# Shaping an antibody against Bartonella FliL

The target, from the Bartonella flagellar protein FliL: MILKKPVAKTSASLIMSDSRMIILPPILTNIMVSEETWIRMEVALVVKSSENISPDMAADISNDFLSFLHQMTIEQVKGPSGLMNLRADLFDSAKIRSNNKISNILISSVVIEQ

The starting antibody Fv: VH: QVQLVQSGAEVKKPGSSVKVSCKASGGTFGNNPVSWVRQAPGQGLEWMGWINPSVGRTNYAQKFQGRVIITADESSNTAYMELNSLKSEDTAVYYCAKAESGGGGGGYPLLAQYLDIWGQGTMVTVSS VL: DIVLTQTPLSLPVSLGDQASISCRSSQSLLTSSGNSRLHWYLQKPGQSPKLLIYKASDRASGVPDRFSGSGSGTDFTLKISRVEAEDLGVYFCSQFFPFIGATFGAGTKLELK

This is the structural model for those sequences.
């Protein structure tokens, strides 16, 4: 299964004029016990311009996302609700890690390959 | 209905190790993390770590990092918690616990972020 | 990272009293879905903890309606409208985030005066 259109979050109204984006490196991992299936995700963090996310914090969030995807199964992402739920959980994860400095995430690509 | 059945009580000397088992009965662990939580006599609950049995990934509380090893054997549907270098303050009831389902946010383990299935507990006594 | 502070730590009551237990989180537990990731457990003497309330206000299966949870974000309250003998025990608030782990409040012992 190849997922080309990830669940989009924010309309322009949710990204404040003072907001900026931090593009994370692509996140690559196997998503099952077997090594036959892996997932690649491209994602950006949306941060209020008055806030600062250190490189260490961005790396921590990236590692959290990697761990999250690694624990998934394909069944969990099937259908439109699966991707919406994935996005919501990743966003909540980033919000908690950053002590609420992340206002949104933008997932531009999710690809699952064998 | 899944039940978590734990191994029996243990009496240990300081400096030794203990390994507590947690078997899923009437079902499997699924793709949900299995947590280990302990409670010293008269005290509160203290999370030790979890394992995702499907992938073998673990996460340990910093307090226990280096002393705890959590493993799972999918073929026997059993998780294990081993605590090394025991001290008297490790005297406690040790619980395994997991979520039954995906909860209110979606169909994967992180959304089932409440522990609604608990083992019966295993008393571990560390005495000289 | 996440600290849950319960008050009071001991709550003496008479049967039939109203009881109220507070839990405060060091950071917001509000999810993007509008729910708060704060749960309540009751541990009766000699038993394992049992889930009572999840997502701040939702009663678990079989929990009487005299139990109600409220609050959002950082401040949460568990209320018991009329305490019964079977309600005695220790109440814990909790959050669980797999990457960081679980956090439990210190517990509130509900006991007879």
């Amino acid at each position: 299964m190849i997922l080309k259109k990830p669940v989009a979050k924010t309309s322009a109204s949710l990204i404040m004029s003072d907001s900026r984006m931090i593009i994370l490196p692509p996140i690559l991992t196997n998503i099952m016990v077997s090594e036959e299936t892996w997932i690649r995700m491209e994602v950006a963090l949306v941060v209020k311009s008055s806030e600062n996310i250190s490189p260490d914090m961005a790396a921590d969030i990236s590692n959290d996302f990697l761990s999250f995807l690694h624990q998934m199964t394909i069944e969990q992402v099937k259908g439109p609700s699966g991707l919406m739920n994935l996005r919501a959980d990743l966003f909540d994860s980033a919000k908690i890690r950053s002590n609420n400095k992340i206002s949104n995430i933008l997932i531009s690509s999710v690809v699952i390959e064998q | 209905q899944v039940q978590l059945v734990q191994s029996g009580a243990e009496v240990k000397k300081p400096g030794s190790s203990v390994k507590v088992s947690c078997k899923a009965s009437g079902g499997t662990f699924g793709n949900n993390p299995v947590s280990w939580v302990r409670q010293a006599p008269g005290q509160g609950l203290e999370w030790m770590g979890w394992i995702n049995p499907s992938v073998g990934r673990t996460n340990y509380a910093q307090k226990f990092q280096g002393r705890v090893i959590i493993t799972a054997d999918e073929s026997s549907n059993t998780a294990y918690m081993e605590l090394n270098s025991l001290k008297s303050e490790d005297t406690a009831v040790y619980y395994c616990a997991k979520a039954e389902s995906g909860g209110g946010g979606g169909g994967y383990p992180l959304l089932a972020q409440y522990l609604d299935i608990w083992g019966q507990g295993t008393m571990v006594t560390v005495s000289s | 990272d996440i600290v849950l502070t319960q008050t009071p730590l001991s709550l003496p009551v008479s049967l039939g009293d109203q009881a109220s237990i507070s839990c405060r989180s060091s950071q917001s537990l509000l999810t993007s879905s509008g729910n708060s990731r704060l749960h309540w457990y009751l541990q009766k003497p000699g038993q394992s903890p049992k889930l009572l309330i999840y997502k701040a206000s939702d009663r678990a299966s079989g929990v009487p309606d005299r139990f109600s949870g409220s609050g959002s974000g950082t401040d949460f309250t568990l209320k018991i409208s009329r305490v019964e003998a079977e309600d005695l025990g220790v109440y814990f608030c909790s959050q669980f985030f797999p990457f960081i782990g679980a956090t439990f409040g210190a517990g509130t012992k509900l006991e007879l005066k």

The site is mostly helical. It combines hydrophobic side chains (Phe68, Leu86, Ile96), polar ones (His70, Gln71, Asn85) and the acidic pair Asp89 and Asp92, with Met32 and Met72 in neighbouring loops.

All structures and binding outcomes here are computed, and none has been measured. Target residues have no prefix, while H: and L: mark the antibody's heavy and light chains, each numbered sequentially. Every round is compared with the working design, the best so far. At first this is the starting antibody, which has no reliably modelled position on the target.

## Round 1: What do H:Asn52Gly, H:Val55Asn and L:Phe97Gln do together?

Result: The variant ranks lower and is set aside. These replacements strip one side chain from CDR-H2 and make hydrophobic positions in CDR-H2 and CDR-L3 polar. Neither version docks convincingly, so contacts cannot explain the drop.

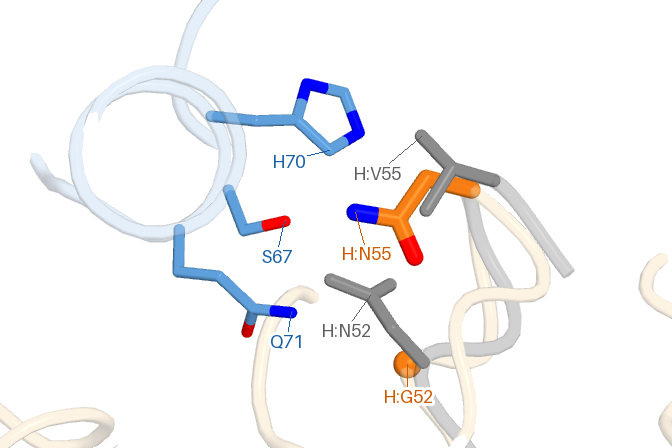
H:Val55Asn and H:Asn52Gly near Ser67, His70 and Gln71, with old side chains gray, new ones orange and target residues blue. These views use one predicted model apiece and draw its polar contacts as dashes; a bond that most other predictions lack is treated as absent in the text.

## Round 2: How does H:Tyr108Asp fare in CDR-H3?

Result: The replacement is predicted to be tolerated, but brings no gain and is not kept. Trading an aromatic ring for a short acid leaves the antibody's placement just as uncertain.

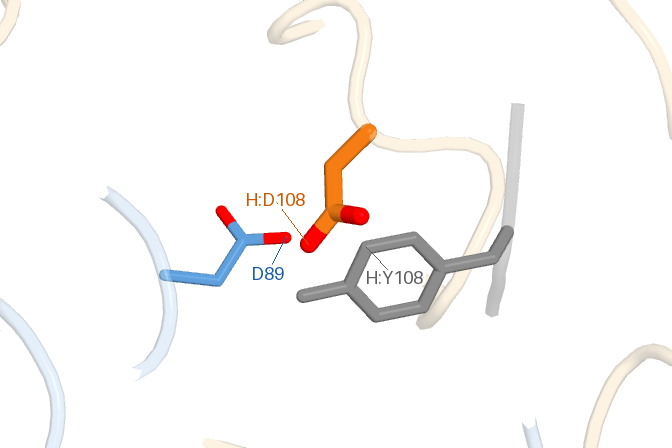
H:Tyr108Asp with target Asp89.

## Round 3: What happens with H:Trp50Asn in CDR-H2?

Result: The ranking hardly moves, and the tryptophan stays. A small amide offers far less surface than an indole ring, but without a dependable pose this says little about the site.

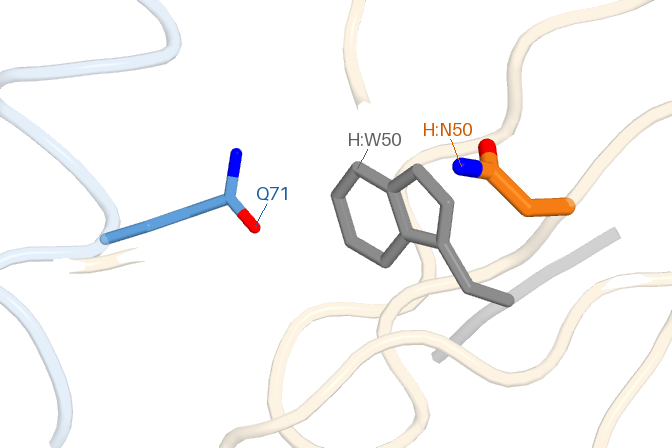
H:Trp50Asn with target Gln71.

## Round 4: Does H:Asp116Gly make a difference?

Result: The modelled interaction gets stronger, and this becomes the working design. The antibody now adopts a defined pose, although the new CDR-H3 glycine makes no consistent contact with the target. The benefit may be indirect, through loop flexibility or the removal of a negative charge.

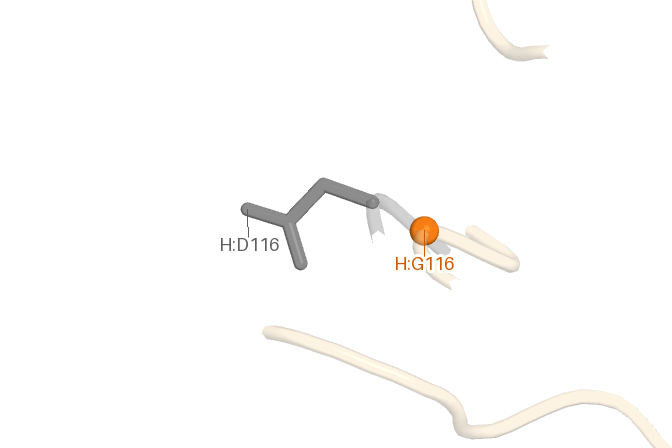
H:Asp116Gly, with no target residue close enough to draw.

## Round 5: What does L:Ser33Arg do in CDR-L1?

Result: The variant ranks far higher and is carried forward. The serine had no lasting contact, whereas arginine forms a salt bridge with Asp89 and hydrogen bonds to Asn85, including its backbone. A long, positive side chain with several hydrogen-bond donors appears well matched to this acidic patch.

Elsewhere, H:Arg57 gains a hydrogen bond to His70, and L:Ile2 and L:Gln27 engage Ile96. In exchange, H:Tyr108 loses its backbone bond to Asp89 and L:Phe97 leaves Ser93.

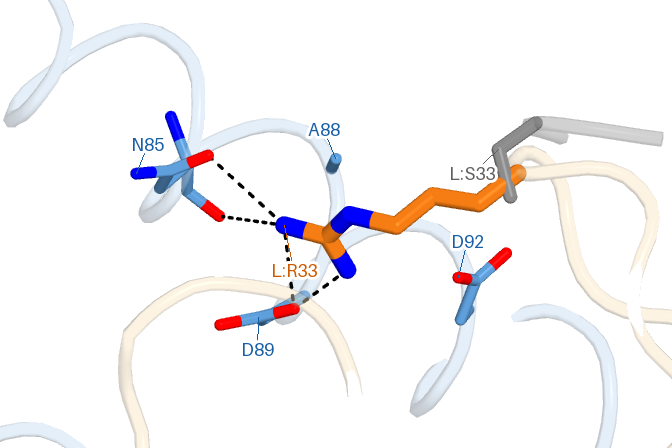
L:Ser33Arg with Asn85, Ala88, Asp89 and Asp92.

## Round 6: How do H:Ser54Tyr, H:Tyr108Leu and L:Arg33Lys fare?

Result: The set is predicted to be severely damaging and is dropped. The pose becomes unreliable. Previously, H:Ser54 touched Met32, H:Tyr108 lay against Phe68, Met72, Gln76 and Asp89, and L:Arg33 held Asn85 and Asp89. Lysine keeps the charge without arginine's broad hydrogen-bonding group, which may matter, but any of the three could be responsible.

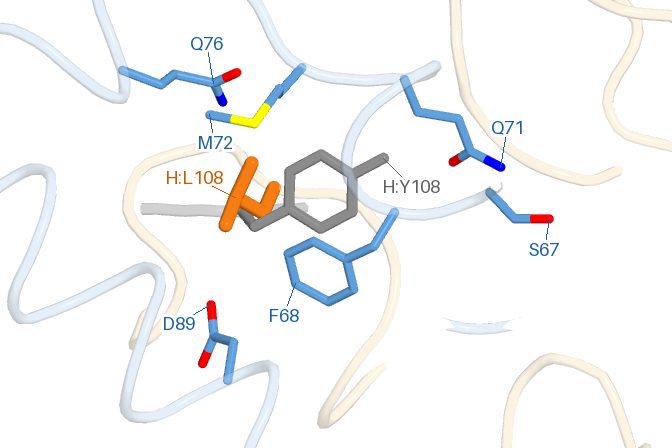
H:Tyr108Leu with Phe68, Met72, Gln76 and Asp89.

## Round 7: What follows from H:Pro109Ser in CDR-H3?

Result: The modelled interaction gets weaker, so proline stays. Proline only grazed Gln76, and serine adds a hydrogen bond to Asp89, while L:Phe97 regains Ser93. However, H:Ser54 and H:Val55 lose Met32, and H:Arg57 loses its bond to His70. One new polar contact seemingly cannot offset a looser CDR-H2.

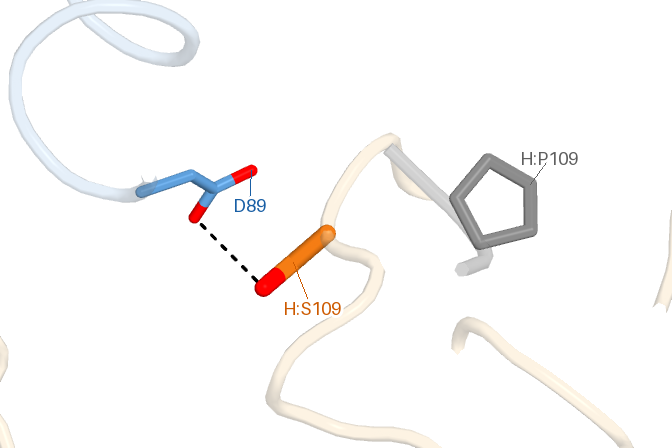
H:Pro109Ser with target Asp89.

## Round 8: What about L:Gln27Val with L:Thr31Arg?

Result: This CDR-L1 pair ranks much lower and is discarded. No trustworthy pose remains. The glutamine had hydrogen-bonded to the Ile96 backbone and rested against Ile96 and Asn99, and valine's side chain cannot make that bond. The threonine only brushed Asp92 and Lys95, where arginine might be crowded or repelled by the lysine. The two effects cannot be separated.

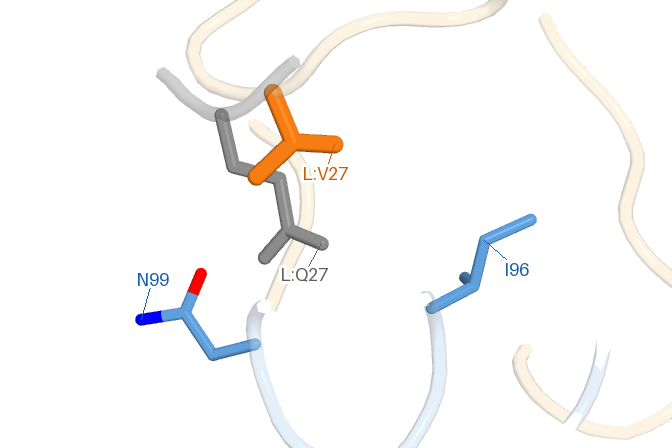
L:Gln27Val with Ile96 and Asn99.

## Round 9: How do H:Asn31Tyr and L:Thr31Asp change things?

Result: The pair is predicted to be advantageous, and both enter the working design. In CDR-H1, tyrosine keeps the asparagine's contact with Met32 and extends to Thr73. The CDR-L1 aspartate sits closer against Asp92 than threonine did, despite their like charges. The ring's added surface is the easier explanation, but neither replacement is tested alone.

CDR-H3 also rearranges: H:Tyr108 leaves Phe68, Met72 and Gln76, while H:Leu110 reaches Gln76 and bonds to Asp89 through its backbone.

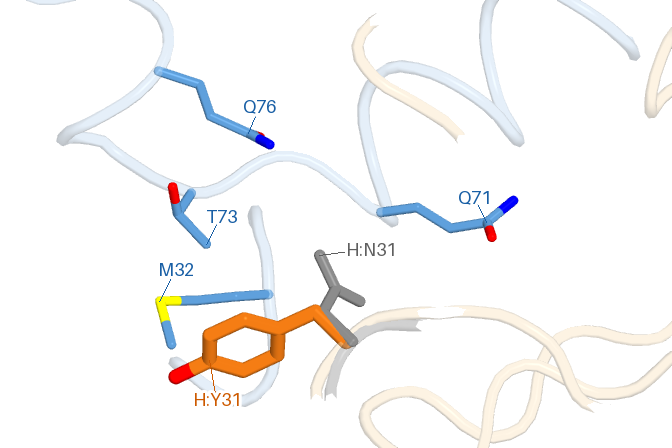
H:Asn31Tyr with Met32, Gln71, Thr73 and Gln76.

## Round 10: What comes of H:Gly107Gln, L:Ser32Met and L:Phe99Gly?

Result: The modelled interaction gets much weaker, and none is kept. The antibody loses its defined placement. H:Gly107 had scarcely met Asn85, but L:Ser32 touched Phe91 and hydrogen-bonded to Asp92, and L:Phe99 in CDR-L3 covered Asp64, Ser67 and Phe68, with a backbone bond to Arg97. Losing the hydroxyl and the ring is a plausible, though unproven, cause.

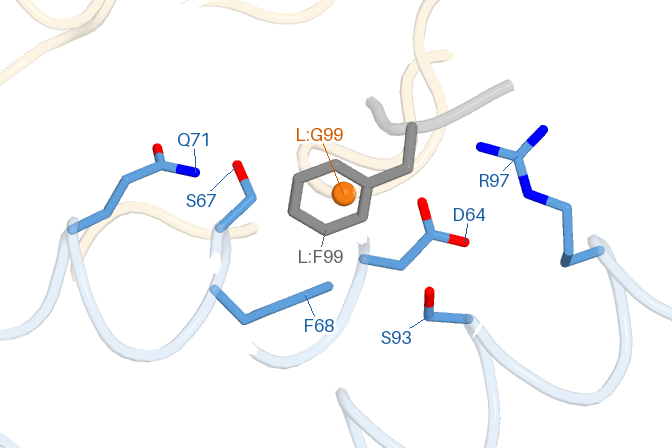
L:Phe99Gly with Asp64, Ser67, Phe68 and Arg97.

## Round 11: What is the effect of L:Arg37Tyr in CDR-L1?

Result: The variant ranks about level, and arginine is retained. Its salt bridge to Asp92 disappears, and tyrosine finds no steady partner. H:Tyr108 returns to Phe68 and Met72 and H:Gly107 bonds to Asp89, while H:Leu110 and L:Ile2 lose contacts. This salt bridge looks dispensable, perhaps because the other shifts compensate.

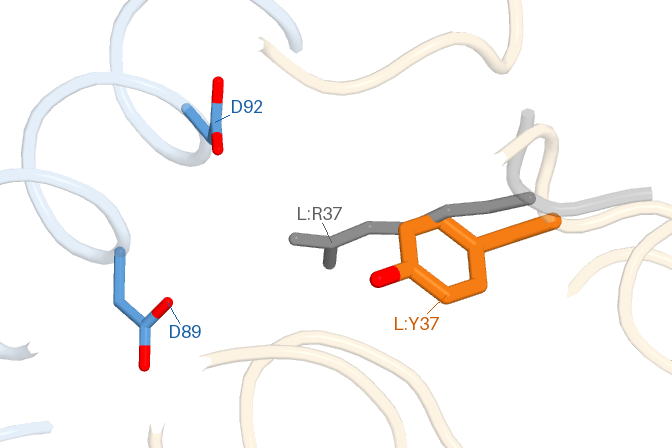
L:Arg37Tyr with Asp89 and Asp92.

## Round 12: How does H:Gly104Leu fare in CDR-H3?

Result: Leucine is predicted to be tolerated, with no advantage, so it is not adopted. Neither residue settles against the target, though H:Tyr108 picks up Gln76. Hydrophobic bulk probably adds little where it has nothing to cover.

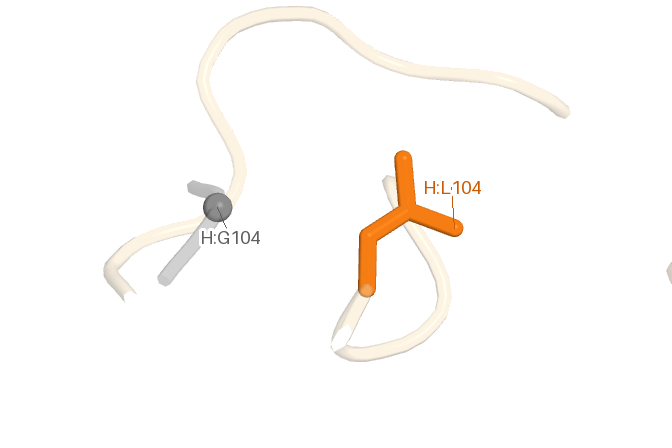
H:Gly104Leu, with no target residue near enough to show.

## Round 13: What do H:Val55Gln, H:Gly106Asn and L:Gln27Asn do?

Result: The trio ranks far lower and is left behind. Valine nestled against Met32 and His70. Glutamine keeps Met32, but packs against Gln71 and bonds to the His70 backbone instead. Nearby, H:Asn52 loses Gln71 and H:Arg57 loses Ser67.

H:106 stays out of contact. The shorter L:Asn27 keeps its bond to the Ile96 backbone but no longer packs there, while L:Ser28 and L:Leu30 gain backbone bonds. Disturbed CDR-H2 packing may be the main cost, though this round cannot isolate it.

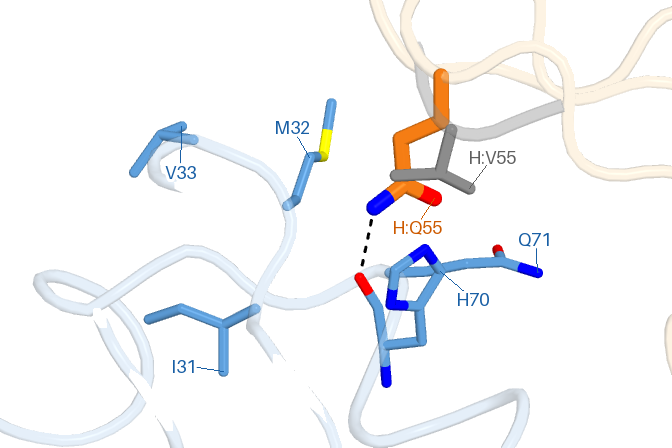
H:Val55Gln with Met32, His70 and Gln71.

## Round 14: What happens with H:Ser54Arg, H:Pro109Leu and L:Pro98Met?

Result: The modelled interaction gets stronger, and all three join the working design. Where proline merely skimmed Asp89, H:Leu109 settles among Phe68, Met72, Gln76, Asn85 and Leu86, with backbone hydrogen bonds to Gln76 and Asp89. Leucine supplies both a branched hydrophobic side chain and the backbone NH that proline lacks.

The other two positions had no stable contacts, and now H:Arg54 lies against Met32 while L:Met98 grazes Gln71. H:Gly107 gains a backbone bond to Asn85, H:Leu110 moves from Gln76 and Asp89 to Gln71, and H:Leu111 leaves Phe68. The contacts point to H:Leu109, but the gain belongs to the set.

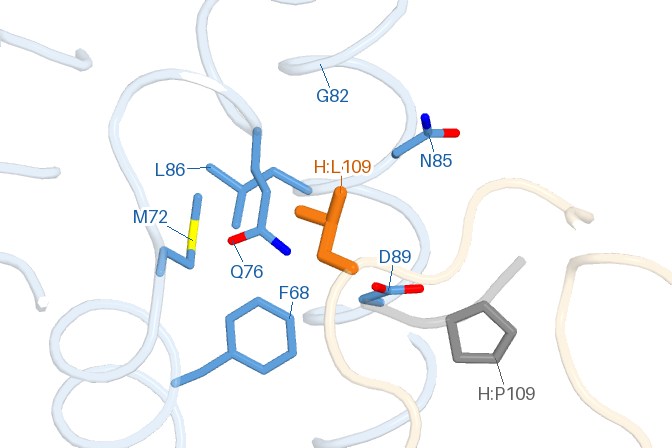
H:Pro109Leu with Phe68, Met72, Gln76, Asn85, Leu86 and Asp89.

## Round 15: How does H:Val55Tyr fare in CDR-H2?

Result: It is predicted to be highly damaging, and valine stays. Like the earlier glutamine, tyrosine keeps Met32 but packs against Gln71 instead of His70. H:Arg57 also loses its bond to His70, and H:Leu109 loses Met72. This single replacement suggests that the position needs a compact side chain, and the poor showing of asparagine in round 1 at least fits a preference for a nonpolar one.

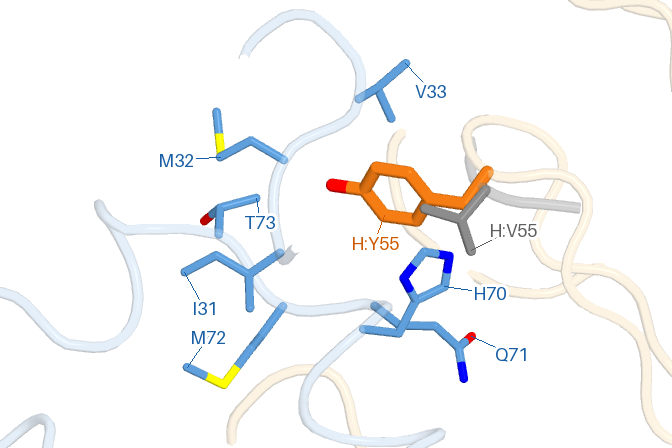
H:Val55Tyr with Met32, His70, Gln71 and Met72.

## Round 16: What does H:Gly107Glu do in CDR-H3?

Result: The ranking is essentially unchanged, and glycine remains. Its backbone hydrogen bond to Asn85 gives way to a glancing contact. That bond appears to matter little, and the room for glutamate hints that the light-chain replacements were the larger problem in round 10.

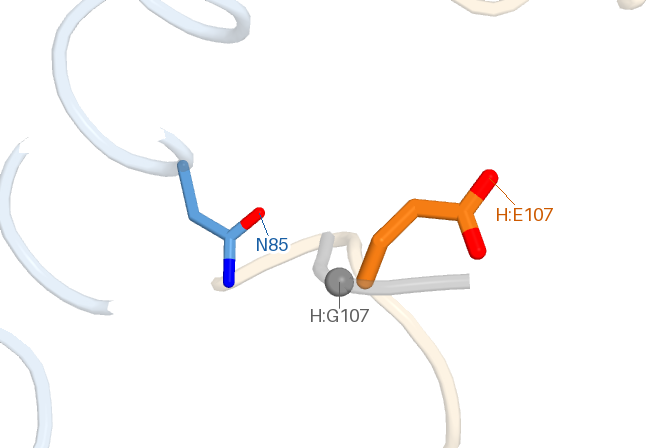
H:Gly107Glu with target Asn85.

## Round 17: What about H:Leu109Pro, H:Leu110Phe and L:Arg33Gly?

Result: The variant ranks lower, leaving the working design unchanged. Proline gives up leucine's extensive contacts and only brushes Gln76 and Asp89. Glycine forfeits the arginine's bond to the Asn85 backbone and its salt bridges, which by now include both Asp89 and Asp92. H:Phe110 meets Phe68 and Gln71 just as leucine did, so the other two replacements are the likelier causes.

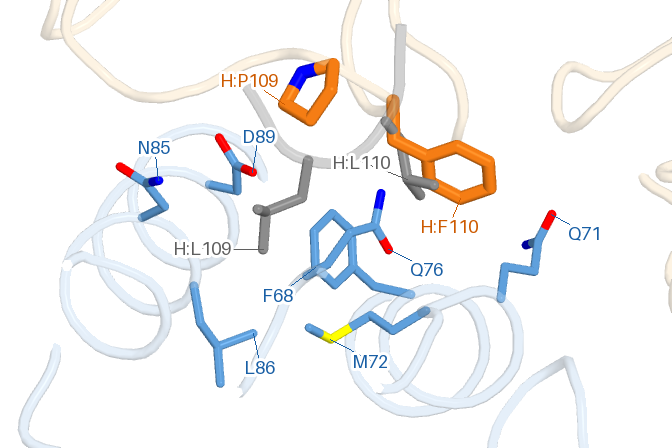
H:Leu109Pro and H:Leu110Phe with Phe68, Gln71, Met72, Gln76 and Asp89.

## The resulting design

The best design is the one from round 14: VH: QVQLVQSGAEVKKPGSSVKVSCKASGGTFGYNPVSWVRQAPGQGLEWMGWINPRVGRTNYAQKFQGRVIITADESSNTAYMELNSLKSEDTAVYYCAKAESGGGGGGYLLLAQYLGIWGQGTMVTVSS VL: DIVLTQTPLSLPVSLGDQASISCRSSQSLLDSRGNSRLHWYLQKPGQSPKLLIYKASDRASGVPDRFSGSGSGTDFTLKISRVEAEDLGVYFCSQFFMFIGATFGAGTKLELK

It carries H:Asn31Tyr, H:Ser54Arg, H:Pro109Leu, H:Asp116Gly, L:Thr31Asp, L:Ser33Arg and L:Pro98Met. It ranks far above the starting antibody, and its interface is predicted with confidence.

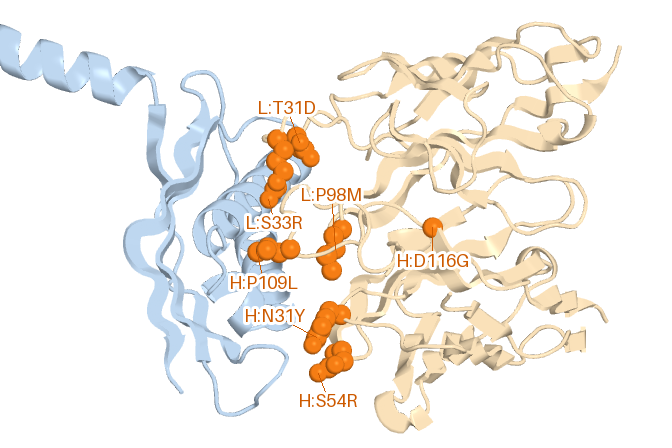
The whole final complex, with the target pale blue, the antibody pale orange and side chains that differ from the start as orange spheres.

## What FliL wants from a binder

The predictions most clearly favor arginine at L:33, reaching Asn85, Asp89 and Asp92. They also favor a compact hydrophobic residue at H:55, between Met32 and His70, supported by hydrogen bonds from H:Asn52 to Gln71 and from H:Arg57 to His70. Glycine is preferred to aspartate at H:116, apparently for indirect reasons.

Evidence from combined replacements favors leucine at H:109 against Phe68, Met72 and Leu86, and tyrosine at H:31 over Met32 and Thr73. It also suggests keeping the ring of L:Phe99 by Phe68, the hydroxyl of L:Ser32 by Asp92 and the amide of L:Gln27 by Ile96.

H:104, H:107 and L:37 look more forgiving. The predictions argue against bulk at H:55, serine at H:109, and gaining an isolated hydrogen bond at the expense of CDR-H2's fit around Met32 and His70.